Interviewer: The target is a type II toxin-antitoxin system HigB family toxin from Rhodospirillales.

Target sequence: MRLLGTGVLTALIEREEKNNIRQGEALRGALKTWRLIVRTSMWKKTTEVQAQFGTADHVGNNRMVFNVCGNKYRLVVLFNYIVPVARVRFAGTHSEYDKIDAKTI

Starting nanobody, numbered sequentially: QVQLQESGGGLVQPGGSLRLSCAASGDIFERVLEGWYRQSPGKQRELVATINKLFGTGHVYSVKGRFTISRENAKNAWYLQMNSLKPEDTGVYYCHALYLLELESWGQGTQVTVSS

Structure prediction before any mutation:
């Protein structure tokens, strides 16, 4: 998948590293692996994403929610399976995620 | 030099079971994914199941509840237990690994045939 909108990932990592270096380093490592899997994959539909990301969930409007570092962080990613492209729309803590509308962000 | 070798394929009747094995040799790098793909005649290779340590193990919908992927670290191997086999499951099955250094490895493939 072509991966776009990764600036929100960088911003989250830098913020979390300033707050807690160990947690920020864990987040950086996990997102490095996440980006690698997304860039090396050619998904055609949501069930293929879930076959590689077992905790990923479809929330509607071609959006998938990913859990990162267990339950600590959420990503909302918009997919176009035809181009193909994956665009990160949101990255934040579990509590920050609870304040957004994942279907429309 | 990572080498992946599949075993356990064969001919089986509908409703039967097979267990595929993938053994990795020469593997000195951290794997981030271990998986199984299949290719039916005239179709593209498709994902079947994946072990993903950071983001969870998954199966494609068509095999969910029938197939189980598992791993044995001591033998540097992973497995696909295939139950309730259907003719639609016929194809060549490939094991796959993705490594942290952006390296991919594929097995040579093992034939699975589900026929009366």
């Amino acid at each position: 998948m072509r991966l776009l909108g990764t600036g929100v990932l960088t911003a989250l990592i830098e913020r979390e590293e300033k707050n807690n270096i160990r947690q920020g380093e864990a987040l950086r490592g996990a997102l490095k692996t996440w980006r690698l899997i997304v860039r090396t994959s050619m998904w055609k539909k949501t069930t293929e994403v879930q076959a590689q990301f077992g905790t990923a969930d479809h929330v509607g409007n071609n959006r998938m929610v990913f859990n990162v570092c267990g339950n600590k962080y959420r990503l909302v990613v918009l997919f176009n399976y035809i181009v193909p492209v994956a665009r990160v729309r949101f990255a934040g803590t579990h509590s920050e995620y609870d304040k957004i509308d994942a279907k429309t962000i | 030099q990572v080498q992946l070798q599949e075993s356990g394929g064969g001919l089986v009747q509908p409703g039967g079971s097979l267990r595929l094995s993938c053994a990795a040799s020469g593997d000195i790098f951290e794997r981030v994914l271990e998986g199984w793909y299949r290719q039916s005649p005239g179709k593209q290779r498709e994902l079947v199941a994946t072990i993903n340590k950071l983001f969870g193990t998954g199966h494609v919908y068509s095999v969910k509840g029938r197939f189980t992927i598992s791993r044995e670290n001591a033998k540097n191997a992973w497995y696909l237990q295939m139950n309730s086999l259907k003719p639609e499951d016929t194809g060549v099955y490939y094991c796959h690994a993705l490594y942290l250094l952006e390296l991919e490895s594929w097995g040579q493939g093992t034939q699975v045939t589900v026929s009366s």

Designer: Every structure and binding outcome here is a prediction, with no measured affinity behind it.

Interviewer: What happens with T50R, F55S and G56S in the nanobody's CDR2?

Designer: T50 contacts target A51 and Q52, F55 rests against target A30, T33, W34, F53 and V68, and both F55 and G56 make backbone hydrogen bonds to target G54. Predicted binding is sharply reduced, and no reliable pose emerges. Serine probably cannot fill the ring's hydrophobic site, though the other replacements may share the blame.

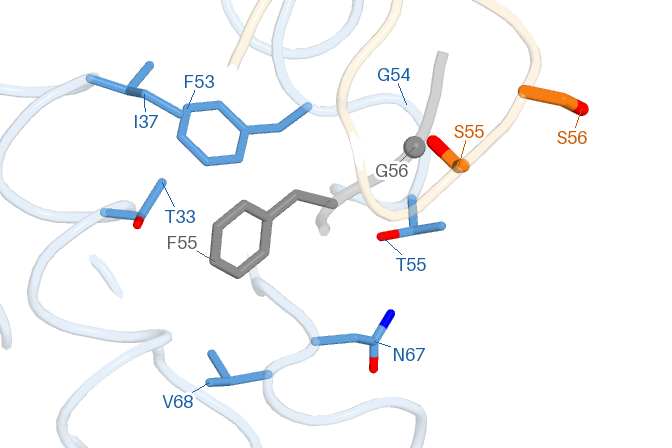
F55S and G56S overlaid on the parent's pose near target F53, G54 and V68, with old side chains gray, new ones orange and target residues blue. These views use one predicted model apiece and draw its polar contacts as dashes; the discussion ignores those that don't recur across predictions.

Interviewer: And E30D with R31A, in CDR1?

Designer: Neither original residue holds a steady contact with the target. Computed binding goes up, so this design becomes the parent. The new residues make no steady contact either, leaving the gain unexplained.

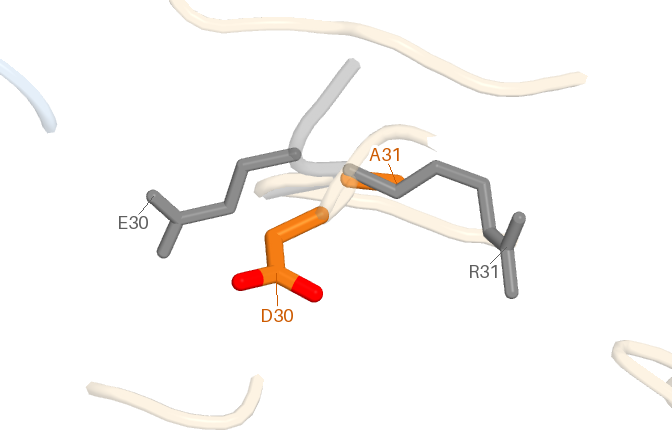
E30D and R31A, with no target residue near enough to draw.

Interviewer: How about N52I and L54H in CDR2, with L101D in CDR3?

Designer: N52 hydrogen-bonds to the backbone of target Q52, L54 leans on target T33, and L101 has no lasting contact. The design is expected to be a stronger binder and is the new parent.

I52 now nestles against target I37, Q52 and F53, H54 meets target A30, and D101 stays free. Binder Y37 and T50 lose their hydrogen bonds to the target, while binder H59 gains a backbone one with target A51. Isoleucine plausibly suits this largely nonpolar patch better than asparagine, but its contribution isn't isolated.

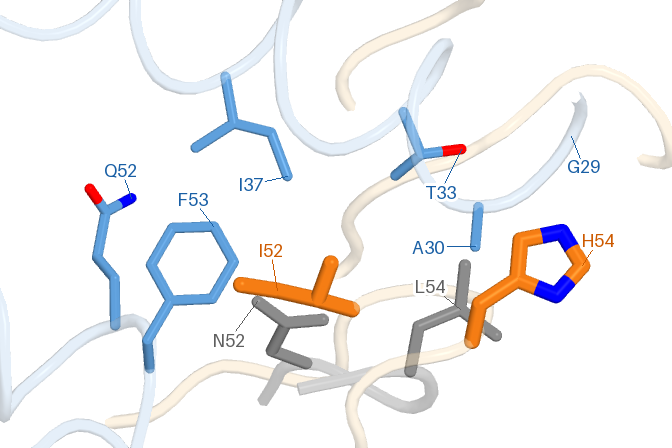
N52I and L54H beside target A30, T33, I37, Q52 and F53.

Interviewer: What about F29S and E34V in CDR1, plus Y99F and E102G in CDR3?

Designer: F29 and E34 have no steady partners, Y99 grazes target L36, and E102 lies against it. Predicted affinity rises, and all four carry forward. S29 and V34 remain free, and F99 and G102 only brush L36. However, binder V32 and L98 regain contact with target T33 and I37, respectively, so the loops may settle better against that helix.

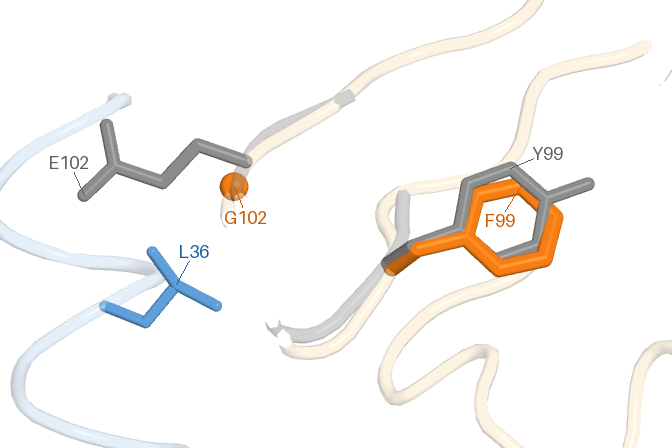
E102G and Y99F next to target L36.

Interviewer: What does E104Q do by itself?

Designer: E104, in CDR3, has no regular contact with the target. The design is superior by the score and takes over as parent. Q104 lightly touches target T40, and the binder's framework Q44 gains a hydrogen bond to target K44. Removing the negative charge may permit a better fit, though the link is indirect.

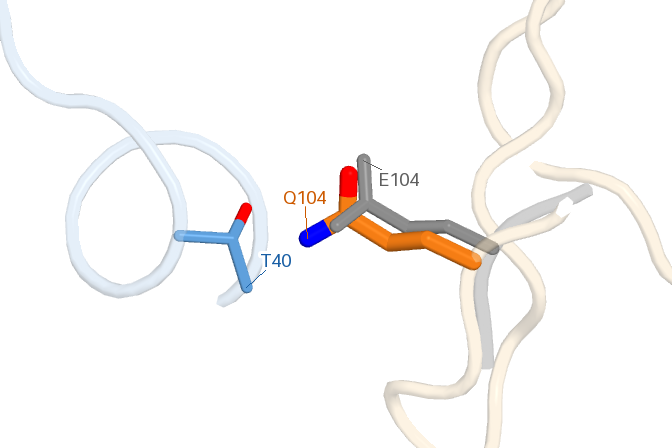
E104Q near target T40.

Interviewer: Suppose V32L and L33F in CDR1 come with F55L?

Designer: V32 sits on target T33, L33 on target I37, and F55 in its site around target W34. Computed binding goes down steeply, with no dependable pose. Larger CDR1 side chains could crowd the helix while leucine underfills the ring's site, but these effects can't be separated.

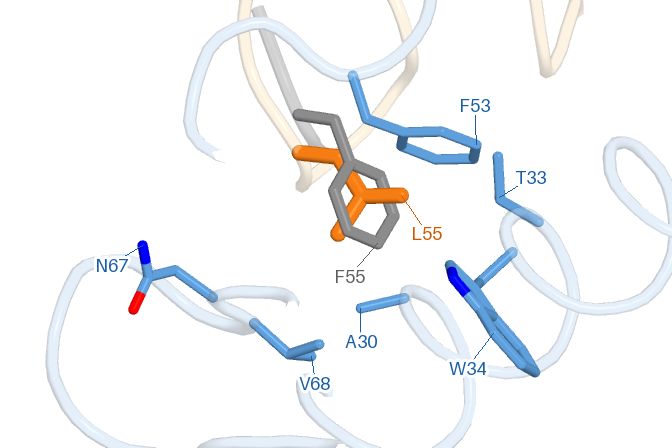
F55L among target A30, T33, W34, F53 and V68.

Interviewer: And K53N, G58P, L98P and F99L?

Designer: In CDR2, K53 skims target T33, and G58 skims target A51, Q52 and G54. In CDR3, L98 presses on target L36 and I37, while F99 grazes L36. This is expected to be a far weaker binder, and its placement is uncertain. Proline restricts the backbone and lacks an amide hydrogen, so either proline could distort its loop.

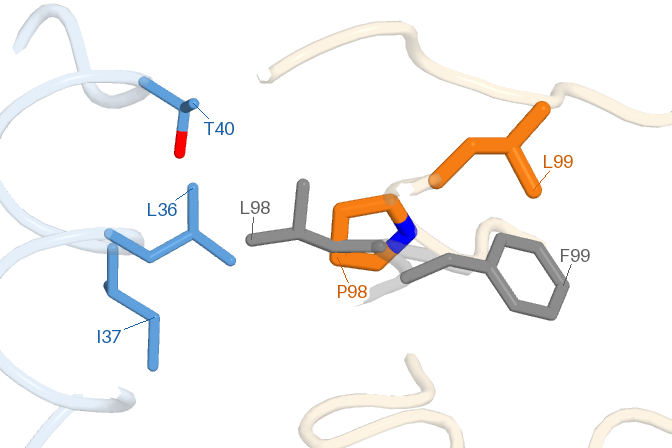
L98P and F99L overlaid on the parent's pose near target L36, I37 and T40.

Interviewer: What if G58P accompanies L33I and F55V?

Designer: G58 makes only glancing contacts, whereas L33 covers target I37 and F55 reaches target W34, F53 and V68. Predicted affinity falls a long way, and no convincing complex forms. Valine is hydrophobic but probably too short to stand in for the ring, and the proline may add strain.

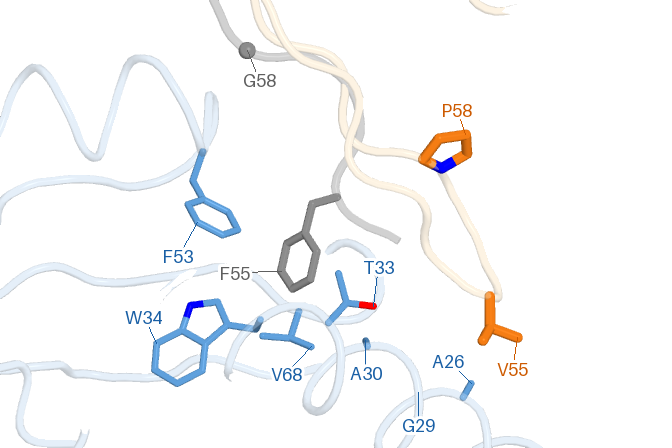
F55V and G58P overlaid on the parent's pose near target A30, T33, W34, F53 and V68.

Interviewer: How do F55L, T57Y, L98V and F99M fare?

Designer: F55 fills its hydrophobic site and L98 spans target L36 and I37. T57 just brushes target G54, as F99 does L36. The design is much inferior by the score and has no trustworthy pose. Shrinking two well-packed side chains together is a plausible cause, although the bulky tyrosine could also interfere.

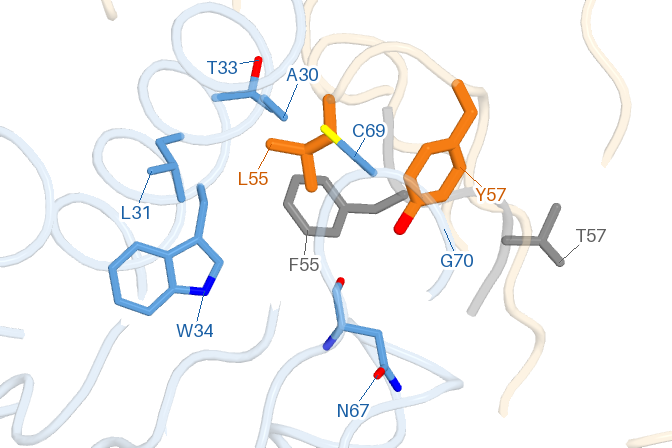
F55L and T57Y overlaid on the parent's pose near target A30, T33, W34 and N67.

Interviewer: What follows from L33T, F55T, L100R and G102W?

Designer: L33 and F55 supply nonpolar contacts with target I37 and the W34 site. L100 sits lightly on target K32 and L36, and G102 on L36. Predicted binding is greatly reduced, without a reliable pose. The threonines give up hydrophobic surface, and the positive arginine may be unwelcome near target K32, but no single cause is established.

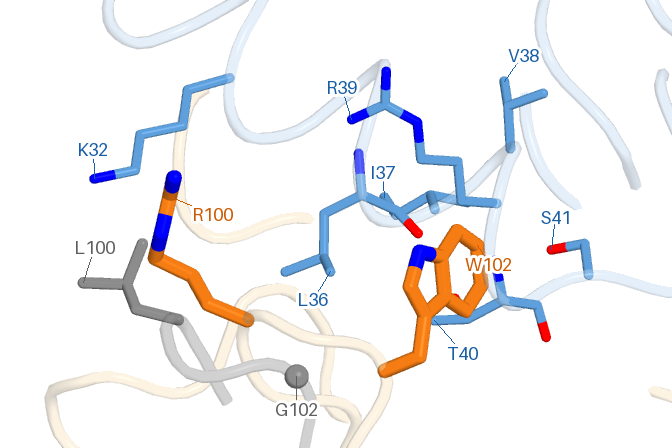
G102W and L100R overlaid on the parent's pose near target K32, L36, R39 and T40.

Interviewer: And F99M alone?

Designer: F99 has only marginal contact with target L36. Predicted binding is essentially unchanged, so the parent stays. M99 touches L36 just as lightly, suggesting the ring matters little here. Binder L100 gains contact with target K32, while the binder's V32 contact and Q44 hydrogen bond drop out, at no clear net cost.

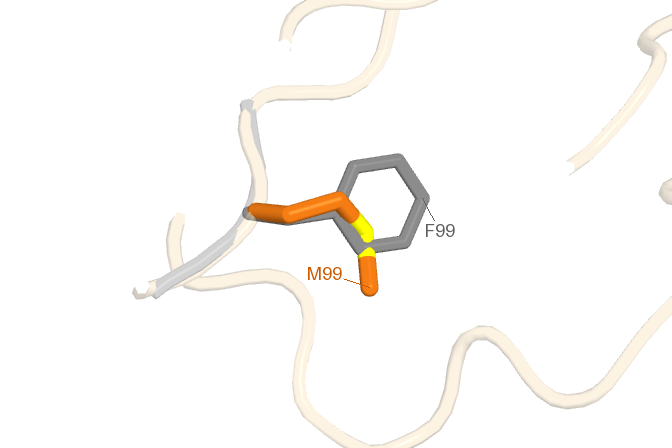
F99M, with no target residue near enough to draw.

Interviewer: What about L33Y alone?

Designer: L33 lies against target I37. Computed binding goes down, and leucine is kept. Y33 still meets I37 and also reaches target Q52, so extra contact is no guarantee of improvement. The larger ring with its polar hydroxyl may fit awkwardly between them.

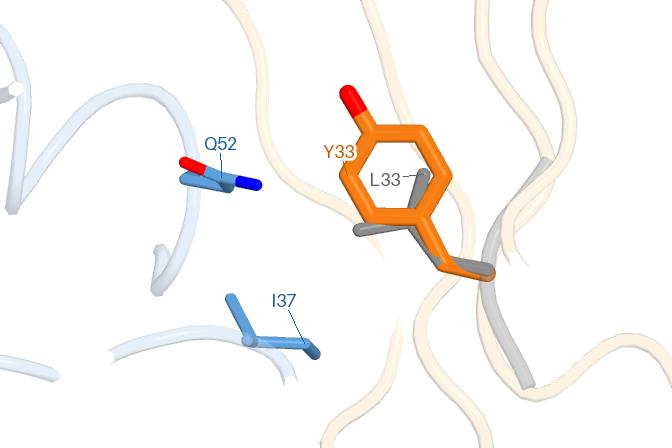
L33Y beside target I37 and Q52.

Interviewer: And T50R as a single replacement?

Designer: T50 rests on target Q52. Predicted affinity falls sharply, even though R50 keeps that contact and adds a hydrogen bond to Q52. Binder L98 loses target I37, and binder Q44 loses target K44. A long, charged side chain is probably hard to accommodate here. This replacement could also account for much of the loss when it accompanies F55S and G56S.

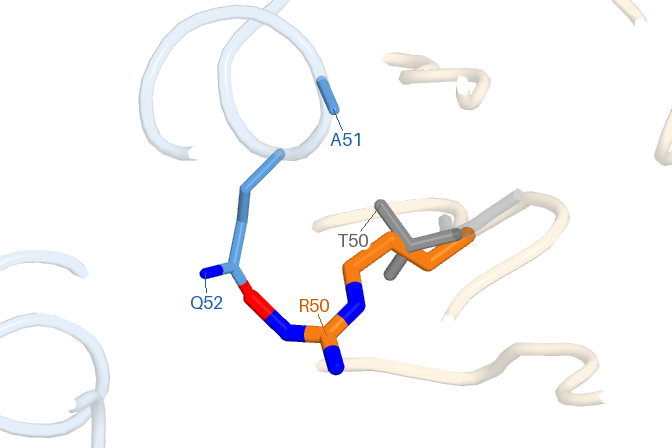
T50R next to target A51 and Q52.

Interviewer: How about V32T, L33A, F99Y and L100A?

Designer: V32 and L33 contact target T33 and I37, respectively. F99 and L100 graze target L36, and L100 also K32. Predicted affinity holds about level, and the parent is retained. T32 lies against target T33 and L36, A33 only skims I37, and binder L98 loses I37. Y99 and A100 still brush L36. Smaller side chains seem tolerable in this combination, though T32 may compensate for lost packing.

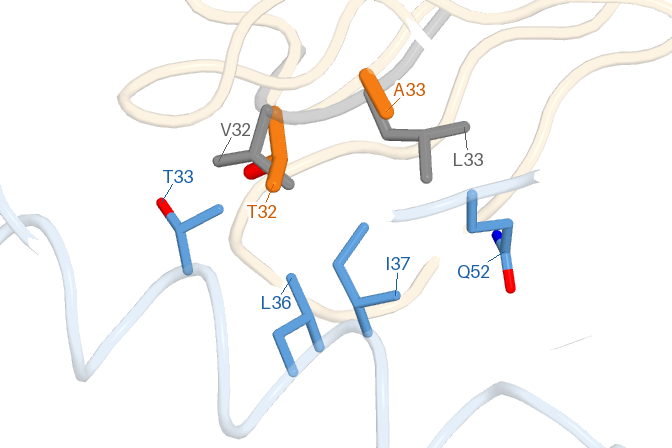
V32T and L33A near target T33, L36, I37 and Q52.

Interviewer: What comes of L33T, F55L, L98I and L100F?

Designer: L33 and L98 share target I37, L98 also covers target L36, and L100 is peripheral. F55 stretches from target A30 to V68. The design is expected to be a much weaker binder. T33 on the binder keeps target I37 and F100 skims L36, but L55 loses A30 and I98 loses I37. Thinner packing at both sites may be responsible.

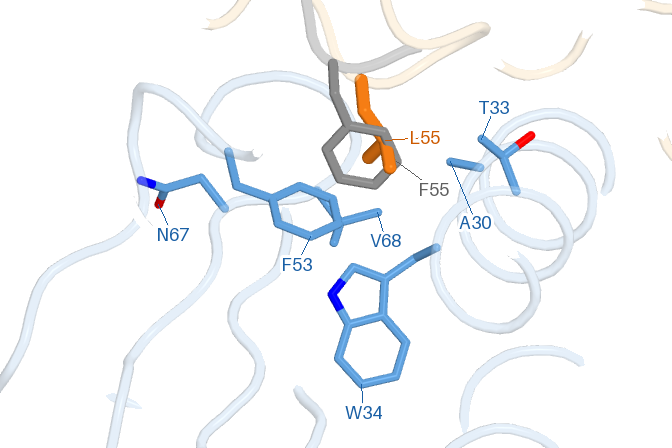
F55L among target A30, T33, W34, F53 and V68.

Interviewer: And L33F, L98V and G102T?

Designer: L33 touches target I37, L98 touches both I37 and L36, and G102 scarcely meets L36. Computed binding goes down heavily, even with F55 intact. F33 keeps I37 and T102 settles on L36, but V98 reaches only L36. Valine may be too short, and a ring at binder position 33 may be awkward, as L33Y suggests.

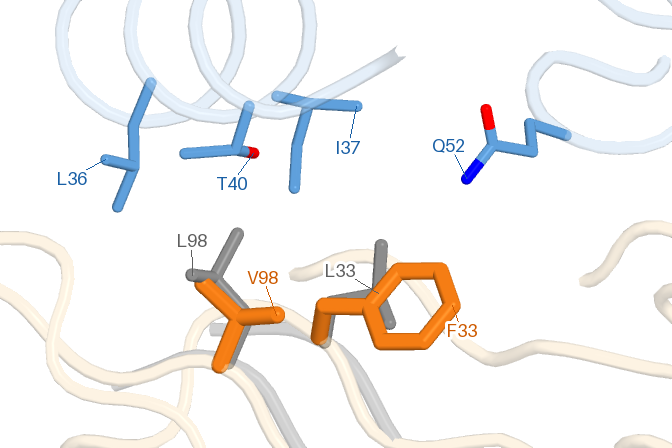
L98V and L33F near target L36, I37, T40 and Q52.

Interviewer: What do L33I, F55I and F99M give?

Designer: L33 sits on target I37, F55 occupies the W34 site, and F99 brushes target L36. By the score, the design is far inferior. I33 and M99 preserve their predecessors' contacts, while I55 keeps target W34 and F53 but loses A30, T33 and V68. Since F99M alone is neutral, losing the ring is the likeliest cause, although L33I may contribute.

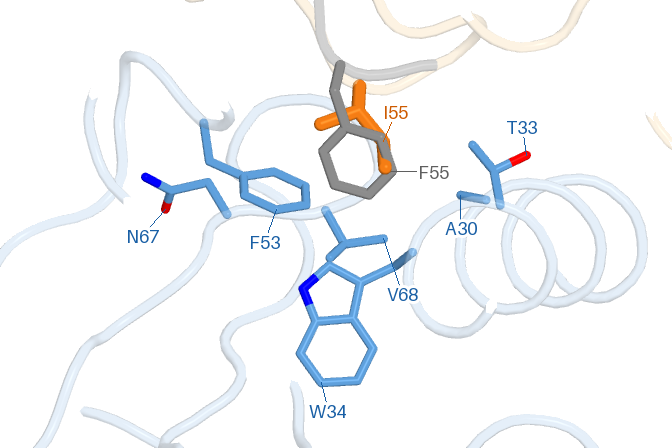
F55I among target A30, T33, W34, F53 and V68.

Interviewer: Which design is best overall?

Designer: The parent established by E104Q, which also carries F29S, E30D, R31A, E34V, N52I, L54H, Y99F, L101D and E102G. Its predicted binding is greatly improved over the start, and its interface is modelled with confidence.

Its sequence: QVQLQESGGGLVQPGGSLRLSCAASGDISDAVLVGWYRQSPGKQRELVATIIKHFGTGHVYSVKGRFTISRENAKNAWYLQMNSLKPEDTGVYYCHALFLDGLQSWGQGTQVTVSS

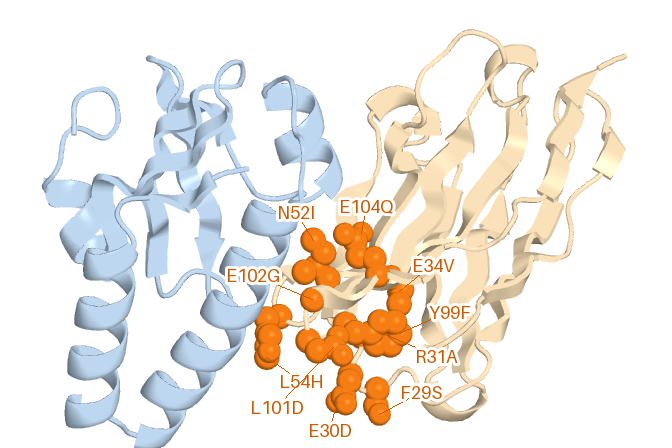
The final complex, with the target pale blue, the binder pale orange and side chains that differ from the start as orange spheres.

Interviewer: So what does this target want from a binder?

Designer: The predictions favor hydrophobic coverage of the target helix running from A30 to I37 and of the nearby F53 and V68. That means phenylalanine at binder position 55, leucine at 98 against target L36 and I37, and isoleucine at 52 against target I37, Q52 and F53. Every design replacing F55 or L98 loses heavily, though none of these three positions changes alone.

Around that core, the predictions favor modest side chains at binder positions 32 and 33, a compact threonine at 50, and neutral glutamine over glutamate at 104. Binder L47 and H59 support the interface at target A51, and position 99 accepts methionine as readily as phenylalanine.

They argue against arginine at binder position 50, aromatic rings at 33 and smaller residues at 55, and, less certainly, against shortened or beta-branched side chains at 98 and prolines at 58 or 98.